# Side-chain replacements in a minibinder against 4-carboxymuconolactone decarboxylase

Target, bacterial 4-carboxymuconolactone decarboxylase: MTESRFDIGMKVRKEVLGSEHVERTLARTTAFDADFQRFITETAWGSLWARPDLDRRTRSLVTIAILAALGREELALHLHASRNTGVDPHDIAEVLLHVAVYAGVPAANAAFSMAKKEFDQPAGGSEEASSPATSQEEDV

Starting binder: SEEEKAERLEAYAKMALYAAIGLRKAAKKEKKDKELKKNFKDLAKGKEKTAKIYLEAIKDPKKRKEAKKLWNKVTKIVNEDDMSKKVDKAYDNN

The two are predicted to dock like this:
């Protein structure tokens, strides 16, 4: 019983980007771009990301580097997706240092700004959030 | 080929069903704007009709069977929503 390339790609796409994100993208899909969405699902996700030759952490680092170097808006999506691929903010900072040297400081600066925005703490009393026991169920 | 056509139709049907699931989730999250909530549900119904049309066009029995399993999951969600509306109507008529 062999899964189709579409089925493989849809599974990987949802695991990396999150089911909610993918469902919203497909909700906006019309007859005009349905072939494009199928193509992305089968190629990027089903034919590249699904390959075992590099693990997801490595693929995520490579993708972030390319998107940062090219100044793509999709960088924000992949910075967010790093939570699902085993990439932490220290890994991202190291990658962006590579981008600074080999693609240019302006591209890296923009990417660092975007990454800081993605990984900033939620609003509110962040200075008080040292103990796990006090963070969720305040009785004010 | 007929096999290629079936694969394309199956993919389109599955994409439409995932879209419908997302729209119904958005409707459940919308608690303040009744018109927007209704719009999400109406859009979801449109995606479900589109999926049904694609499924009925598939001639390959194996691919129809796989896509139909996903359709059945969406149908269960729709039936639950319909039951909720029936309960709400009965409550409002008090």
């Amino acid at each position: 019983m062999t899964e189709s390339r579409f089925d493989i790609g849809m599974k990987v796409r949802k695991e990396v980007l999150g089911s909610e994100h993918v469902e919203r993208t497909l909700a906006r899909t019309t007859a005009f771009d349905a072939d494009f969405q199928r193509f992305i699902t089968e190629t990027a996700w089903g034919s590249l990301w699904a390959r075992p030759d590099l693990d997801r952490r490595t693929r995520s680092l490579v993708t972030i580097a390319i998107l940062a170097a090219l100044g793509r808006e999709e960088l924000a999506l992949h910075l967010h997706a790093s939570r699902n691929t085993g990439v932490d903010p220290h890994d991202i900072a190291e990658v962006l240092l590579h981008v600074a040297v080999y693609a240019g400081v302006p591209a890296a600066n923009a990417a660092f700004s975007m990454a800081k925005k993605e990984f900033d703490q939620p609003a509110g009393g962040s200075e008080e959030a040292s103990s796990p026991a006090t963070s969720q169920e305040e009785d004010v | 080929s007929e096999e290629e056509k079936a694969e394309r139709l199956e993919a389109y049907a599955k994409m439409a069903l995932y879209a419908a699931i997302g729209l119904r989730k958005a409707a459940k999250k919308e608690k303040k704007d009744k018109e927007l909530k209704k719009n999400f549900k109406d859009l979801a119904k449109g995606k479900e009709k589109t999926a049904k049309i694609y499924l009925e066009a598939i001639k390959d029995p194996k691919k129809r069977k796989e896509a139909k399993k996903l359709w059945n999951k969406v149908t269960k969600i729709v039936n639950e929503d319909d039951m909720s509306k029936k309960v709400d109507k009965a409550y409002d008529n008090n």

All structures and binding effects described here were inferred by computation, not observed in experiments.

1. The first mutant carried Y18→I/N72→D. In the binder's first helix, Y18 had rested against target M10 and L26, while N72, in helix 3, had no lasting contact. Modeling suggested that the binder gained affinity, and this mutant replaced the starting design as the baseline for comparison. I18 kept the tyrosine's partners and added target K14 and E23, and binder E10 no longer lay near the like-charged target D7. D72 made no persistent contact. A compact, branched side chain probably suited this patch better than a ring, although the replacements were not tested separately.

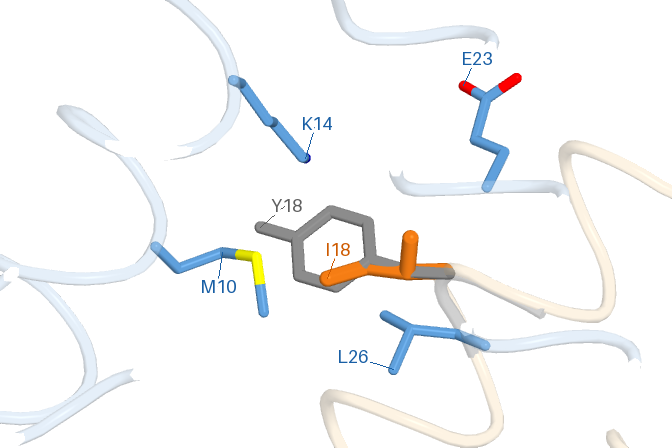
Y18→I beside target M10, K14, E23 and L26, with the old side chain gray, the new one orange and target residues blue. Each close-up shows one of several predicted models, with close polar atoms joined by dashes; the text counts only contacts that most of the models share.

2. In G22→F/K47→Q, binder G22 had only grazed target E23, whereas K47, in helix 2, had lain against target A27 and hydrogen-bonded to the T29 backbone. Next to the baseline, the mutant was predicted to bind far worse. No reliable complex emerged. The phenylalanine may have crowded a close approach between helices, or the shorter, neutral glutamine may have served the backbone less well than lysine.

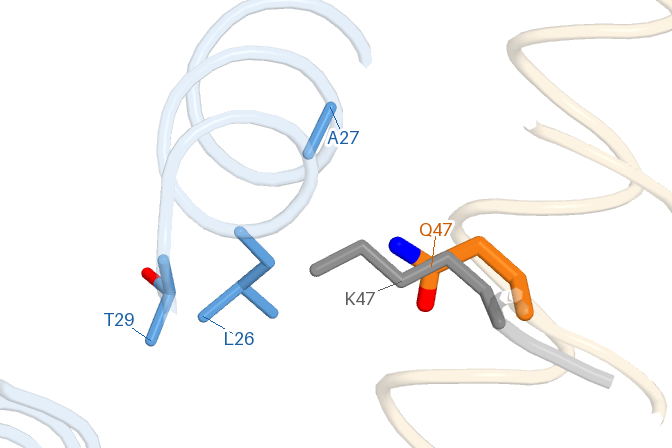
K47→Q overlaid on the earlier pose, with target L26, A27 and T29.

3. M15→K/G22→A changed the glycine near target E23 together with a helix 1 methionine that had nestled among target F6, L26, Q37 and R38. The replacements severely compromised predicted affinity, and the binder could not be placed with confidence. Lysine would bring a positive charge into a partly nonpolar site beside target R38, a plausible penalty, though the added methyl group at position 22 could also have contributed.

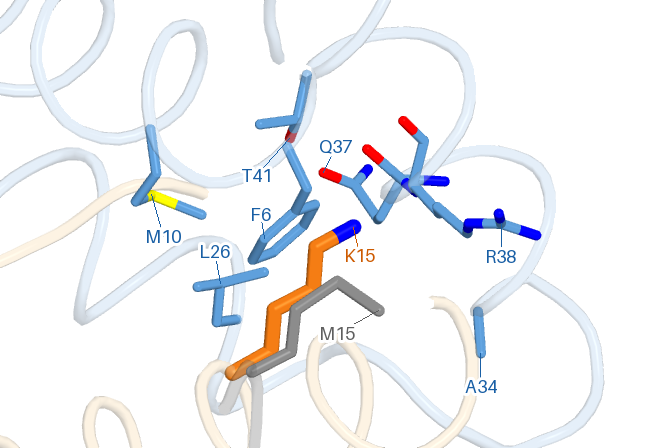
M15→K overlaid on the earlier pose, with target F6, M10, L26, A34, Q37, R38 and T41.

4. R8→F/M15→Y/G22→V/L23→Q altered the length of helix 1. Binder R8 had contacted target R38, M15 had occupied the site between target F6 and L26, G22 had bordered target E23, and L23 had touched target A27. The mutant was classified as strongly affinity-reducing in the calculations, with no dependable binding mode. A rigid tyrosine might not fit where flexible methionine did, but the loss could not be assigned to any one replacement.

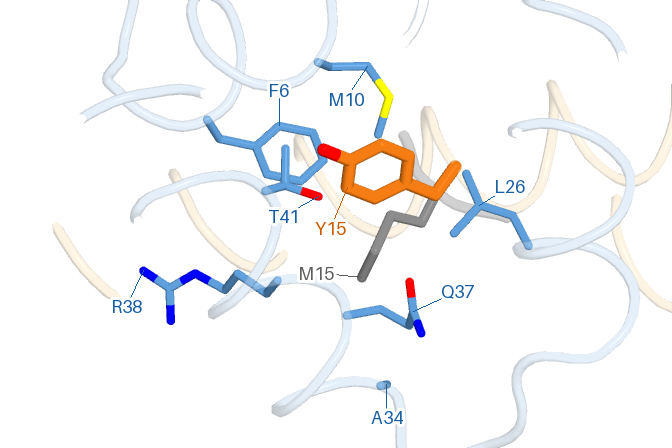
M15→Y overlaid on the earlier pose, with target F6, M10, L26, A34, Q37, R38 and T41.

5. The next mutant was K5→E/Y12→I/I18→L/K47→Y. Binder K5 had no stable partner, while Y12 had touched target A34 and hydrogen-bonded to D35. I18 had met target M10, K14, E23 and L26, and K47 had bonded to the target T29 backbone. Modeling indicated a large loss of affinity and left the binding geometry unresolved. Removal of the lysine's amino group and the changed branching at position 18 were both possible causes.

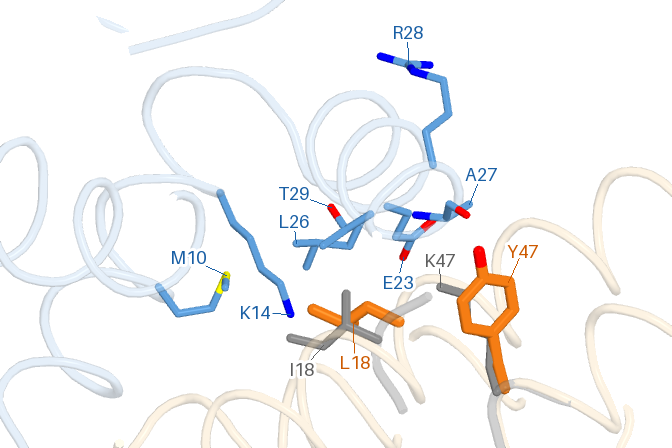
K47→Y and I18→L overlaid on the earlier pose, with target M10, K14, E23, L26, A27, R28 and T29.

6. Y12→V/A19→P replaced the tyrosine facing target A34 and D35 and the alanine lying against target L26. Relative to the baseline, predicted binding was much weaker, and no credible complex was obtained. Proline lacks the amide hydrogen needed for regular helical bonding, so it probably distorted the middle of the main contact helix. A contribution from the valine was not excluded.

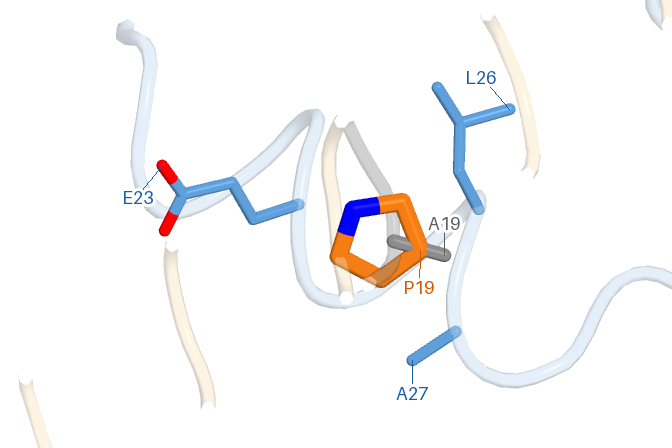
A19→P with target E23, L26 and A27.

7. In A11→I/I21→V, binder A11 had sat against target F6 and R38, and I21 had brushed target E23. The replacements left predicted affinity about the same, and the baseline was kept. I11 retained the alanine's partners and V21 remained marginal, while binder M15 lost its contact with target R38. Position 11 appeared to have room for a larger nonpolar group, with no evident benefit.

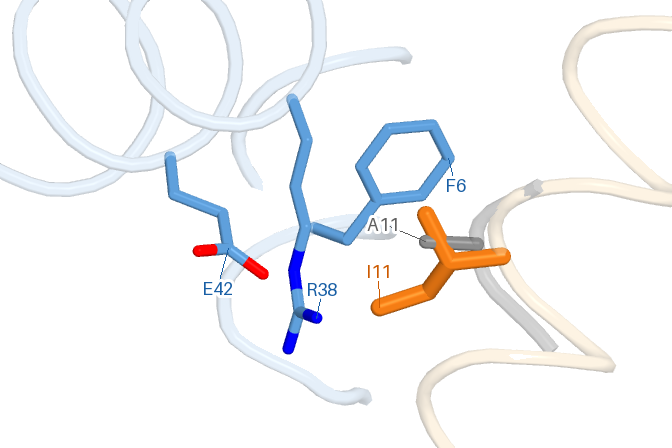
A11→I with target F6, R38 and E42.

8. A11→I/M15→R affected adjacent helical turns, where both original residues had touched target F6 and R38, and M15 also L26 and Q37. The computed classification was strongly affinity-reducing, and the binder's position was uncertain. Because I11 had been tolerated in mutant 7, arginine was the likelier cause. Like lysine in mutant 3, it would set a positive charge near target R38 and against nonpolar side chains.

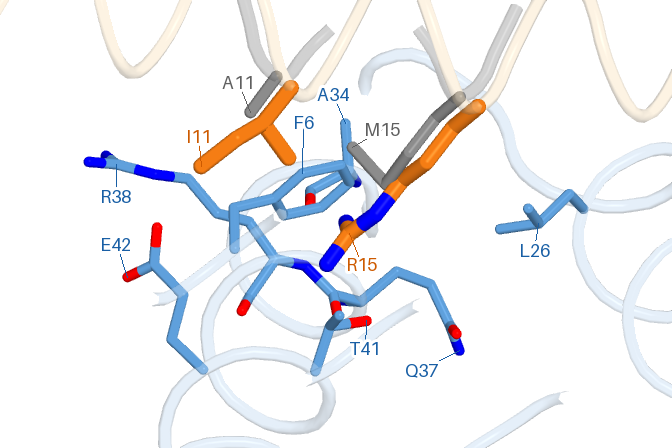
M15→R and A11→I overlaid on the earlier pose, with target F6, L26, A34, Q37, R38, T41 and E42.

9. Y12→I/K41→E/L55→E/W71→L combined replacement of the tyrosine contacting target A34 and D35 with changes in helices 2 and 3, at residues that had no persistent target contact. Modeling suggested improved affinity, and the mutant became the baseline. The binder shifted: I12 kept target A34 but gave up the bond to D35, which now formed a salt bridge with binder R8. Binder K47 gained a bond to the target A27 backbone, E80 reached target T30, and L71 lightly touched target A31. The gain may have come from this repositioning, but no single replacement could be credited.

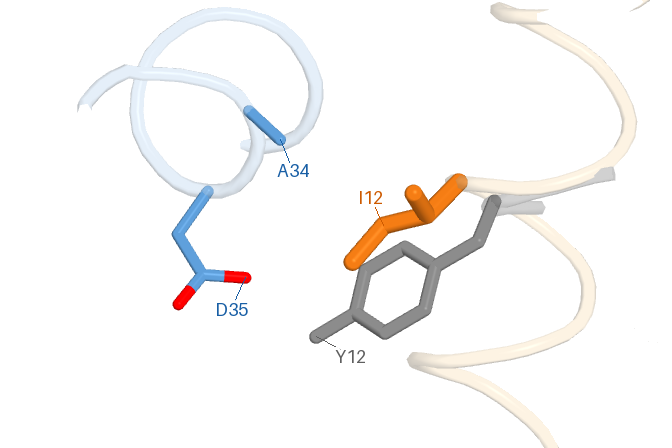
Y12→I with target A34 and D35.

10. In K47→L/T75→A, binder K47 had hydrogen-bonded to the backbone of target L26, A27 and T29, and T75, in helix 3, had contacted target F32. Compared with the new baseline, the mutant was expected to bind far worse, and it yielded no trustworthy complex. Backbone carbonyls at the end of a helix are good partners for a lysine amino group, which leucine cannot supply. This fitted mutants 2 and 5, although K47 was never replaced alone.

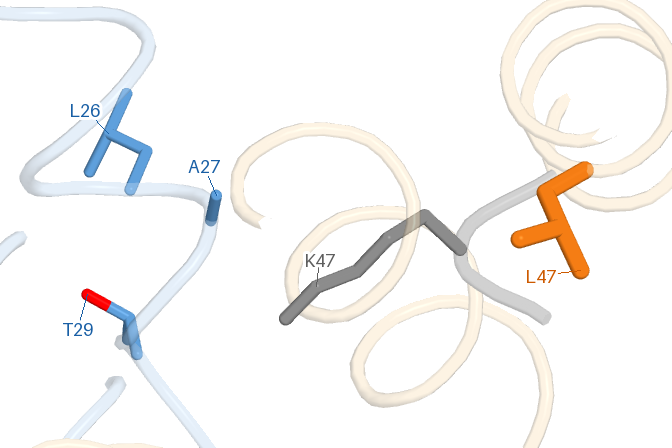
K47→L overlaid on the earlier pose, with target L26, A27 and T29.

11. R8→Y/I18→R exchanged the arginine paired with target D35 and the isoleucine set among target M10, K14, E23 and L26. The replacements sharply lowered predicted affinity, leaving no well-defined bound arrangement. Tyrosine could not form the salt bridge, and arginine at position 18 would bring charge close to target M10, L26 and the positive K14. Either effect might have been enough.

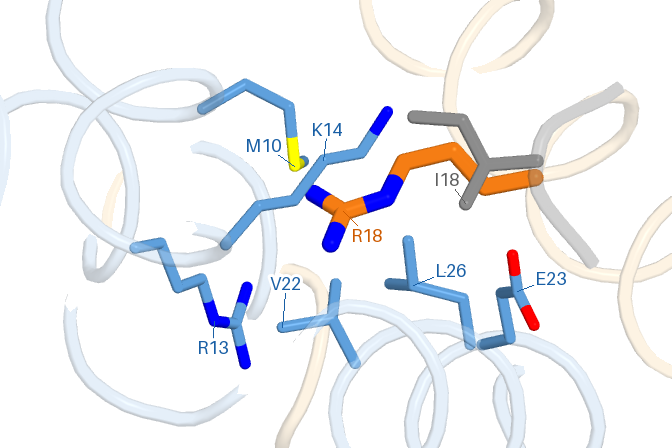
I18→R overlaid on the earlier pose, with target M10, R13, K14, V22, E23 and L26.

12. In K25→Y/E80→A, binder K25 had lain along target E23 and formed a salt bridge with it. The binder loop residue E80 had touched target T30 and bonded to the A31 backbone. This mutant was classed as strongly affinity-reducing by the modeling, which did not settle on a complex. Neither new side chain could reproduce the original polar interaction, so the loss may have arisen at either site.

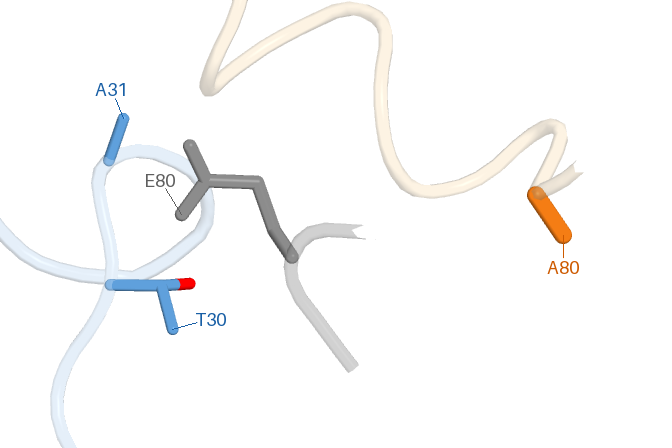
E80→A overlaid on the earlier pose, with target T30 and A31.

13. I18→L/S84→K changed the isoleucine facing target M10, K14, E23 and L26, and a helix 4 serine bonded to the target R28 backbone. Modeling suggested that the binder lost affinity. L18 kept only target M10 and L26, K84 merely skimmed target R28 and T30, and binder K25 no longer lay snugly against target E23. Both a poorer fit at position 18 and the missing hydrogen bond could explain the decline.

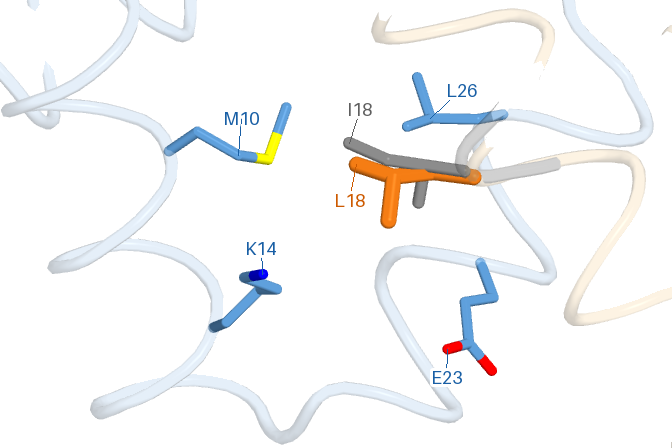
I18→L with target M10, K14, E23 and L26.

14. I18→L/L71→M paired the same replacement at position 18 with one at a helix 3 leucine that had slight contact with target A31. Predicted binding was again weaker than the baseline's. M71 remained peripheral, and L18 lost target E23. Binder A19 lost its contact with target A27, K47 its bond to that residue's backbone, and K25 its close fit against target E23. The shared decline in mutants 13 and 14 suggested that isoleucine's shape mattered, since leucine is equally large and similarly nonpolar.

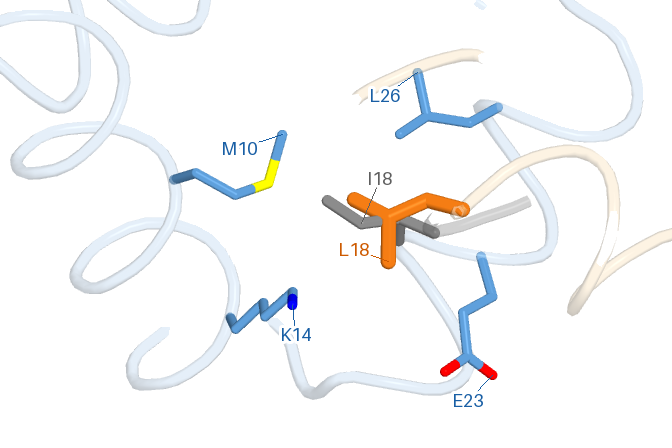
I18→L in mutant 14, with target M10, K14, E23 and L26.

15. In A19→R/S84→A, binder A19 had fitted against target L26 and A27, and S84 had bonded to the target R28 backbone. The replacements greatly reduced computed affinity. R19 kept target L26 and bonded to the T29 backbone, while A84 touched target R28 without a hydrogen bond. Binder I21 gained contact with target E23, but close contacts of I12 with target A34 and K25 with target E23 disappeared, as did the K47 bond to target A27. The bulky arginine may have disturbed the seating of helix 1, outweighing its new bond.

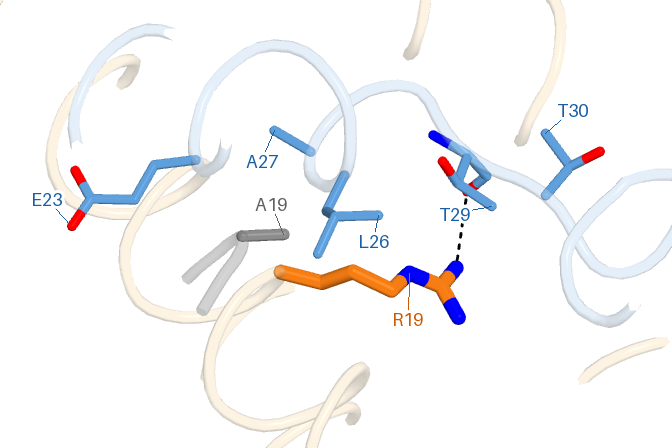
A19→R with target E23, L26, A27, T29 and T30.

16. E7→A/D92→E involved a helix 1 glutamate at the fringe of target R38 and an aspartate near the binder's C-terminus with no consistent partner. The computed classification was affinity-neutral, and the baseline was retained. A7 still only grazed target R38, and E92 formed no lasting contact. Position 7 apparently did not need a negative charge, despite the nearby arginine.

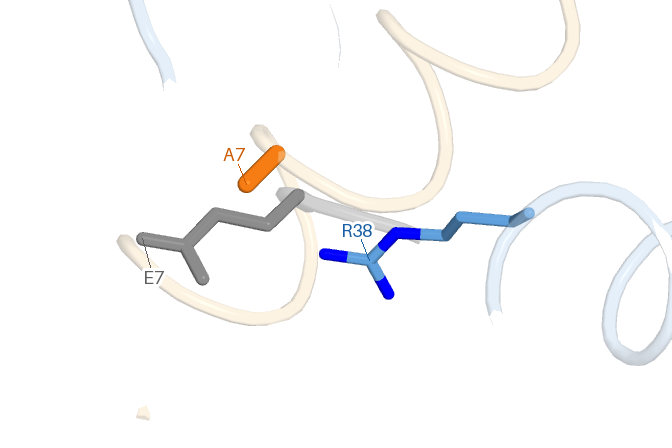
E7→A with target R38.

17. M15→Q/I18→L/G22→F/Y91→F changed the helix 1 residues facing target F6, M10, E23 and L26, together with a helix 4 tyrosine resting on target R24. Modeling pointed to a large drop in affinity and gave no convincing complex. Glutamine approximates methionine in size but is polar, which probably suited target F6 and L26 poorly. L18 and F22 had each appeared in weaker mutants already, so the cause remained ambiguous.

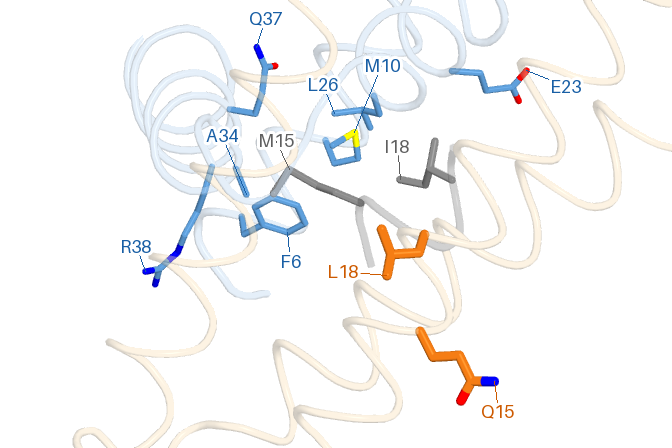
M15→Q and I18→L overlaid on the earlier pose, with target F6, M10, E23, L26, A34, Q37 and R38.

18. L17→K/R64→E altered residues in helices 1 and 3, neither of which had been in sustained contact with the target. Next to the baseline, the mutant was predicted to bind far better, and it became the new baseline. The new side chains also stayed clear of the target, but the binder shifted. Binder K68 reached target A31, L71 reached target T30, and D72 bonded to the target A31 backbone. Binder L23 lost target A27, E80 lost its close contact with target T30, and K47 lost its bond to target T29. Direct contacts at the replaced positions did not explain the gain; altered charges within the binder may have helped bring helix 3 against the target loop.

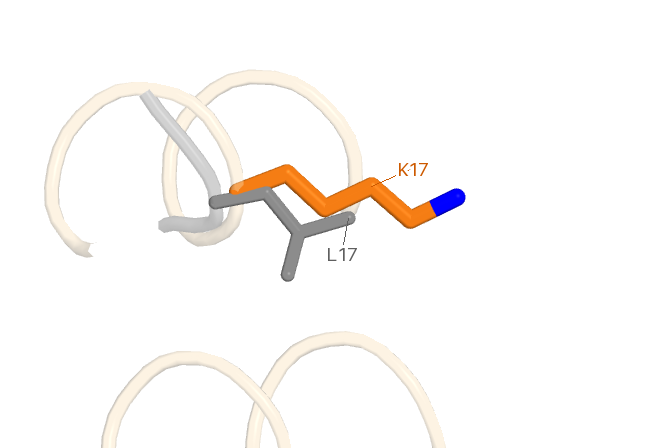
L17→K, with no target residue close enough to be drawn.

19. In E7→D/G22→I, binder E7 and G22 had only lightly touched target R38 and E23, respectively. The replacements markedly compromised predicted affinity. D7 remained marginal, while I22 pressed against target E23 and R24, and binder I21 also met E23. Binder K25 lost its close fit against target E23, and K29 lost its salt bridge to target E20. Since position 7 had tolerated alanine, the likelier cause was added bulk at position 22 displacing this end of the helix.

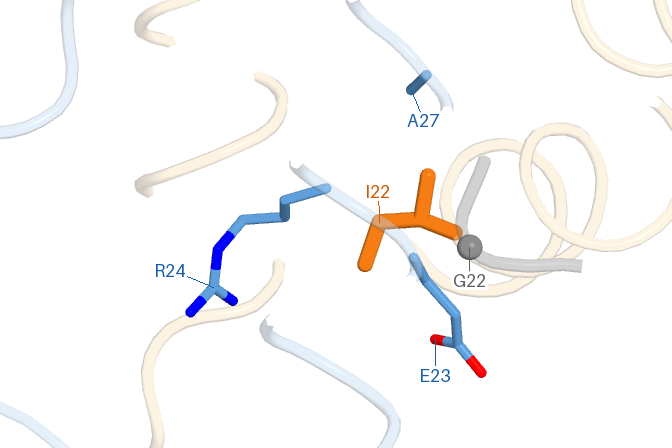
G22→I with target E23, R24 and A27.

The best design was mutant 18, which accumulated Y12→I/L17→K/Y18→I/K41→E/L55→E/R64→E/W71→L/N72→D. It was predicted to bind far better than the starting design, with a confidently modeled interface.

Final binder: SEEEKAERLEAIAKMAKIAAIGLRKAAKKEKKDKELKKNFEDLAKGKEKTAKIYEEAIKDPKKEKEAKKLLDKVTKIVNEDDMSKKVDKAYDNN

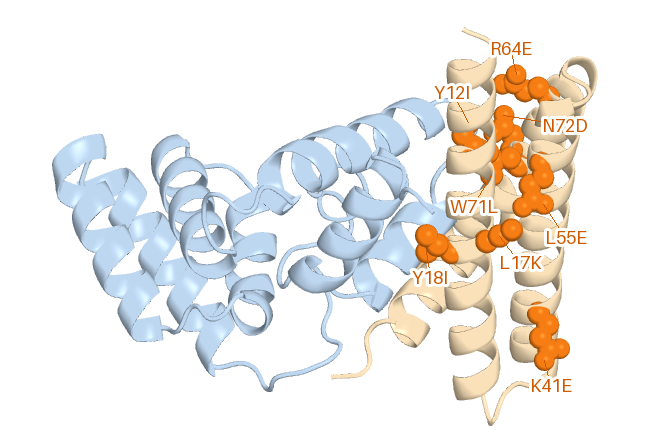
The final complex, with the target pale blue, the binder pale orange and side chains differing from the start shown as orange spheres.

The predictions favored a nonpolar face on binder helix 1, with M15 against target F6 and L26, I18 against target M10 and L26, and I12 on target A34. Close approach to target E23, L26 and A27 appeared to call for small residues, A19 and G22. Positive side chains flanked this face, with binder R8, K14, K25 and K29 pairing with target D35, D7, E23 and E20, respectively.

The target stretch from A27 to A31 favored hydrogen-bonding partners for its backbone, supplied by binder K47, D72, T75, N79 and S84. Binder L71 and V78 added nonpolar contact there, D88 paired with target R28, and Y91 rested on target R24.

Although replacements were always tested in combination, the predictions argued against charged, polar or aromatic residues at binder position 15, leucine or arginine at 18, proline or arginine at 19, and anything larger than glycine at 22. They also favored keeping R8, K25, K47 and S84. Positions 7, 11 and 21 tolerated some change, and the largest predicted gain came from charged replacements outside the contact surface.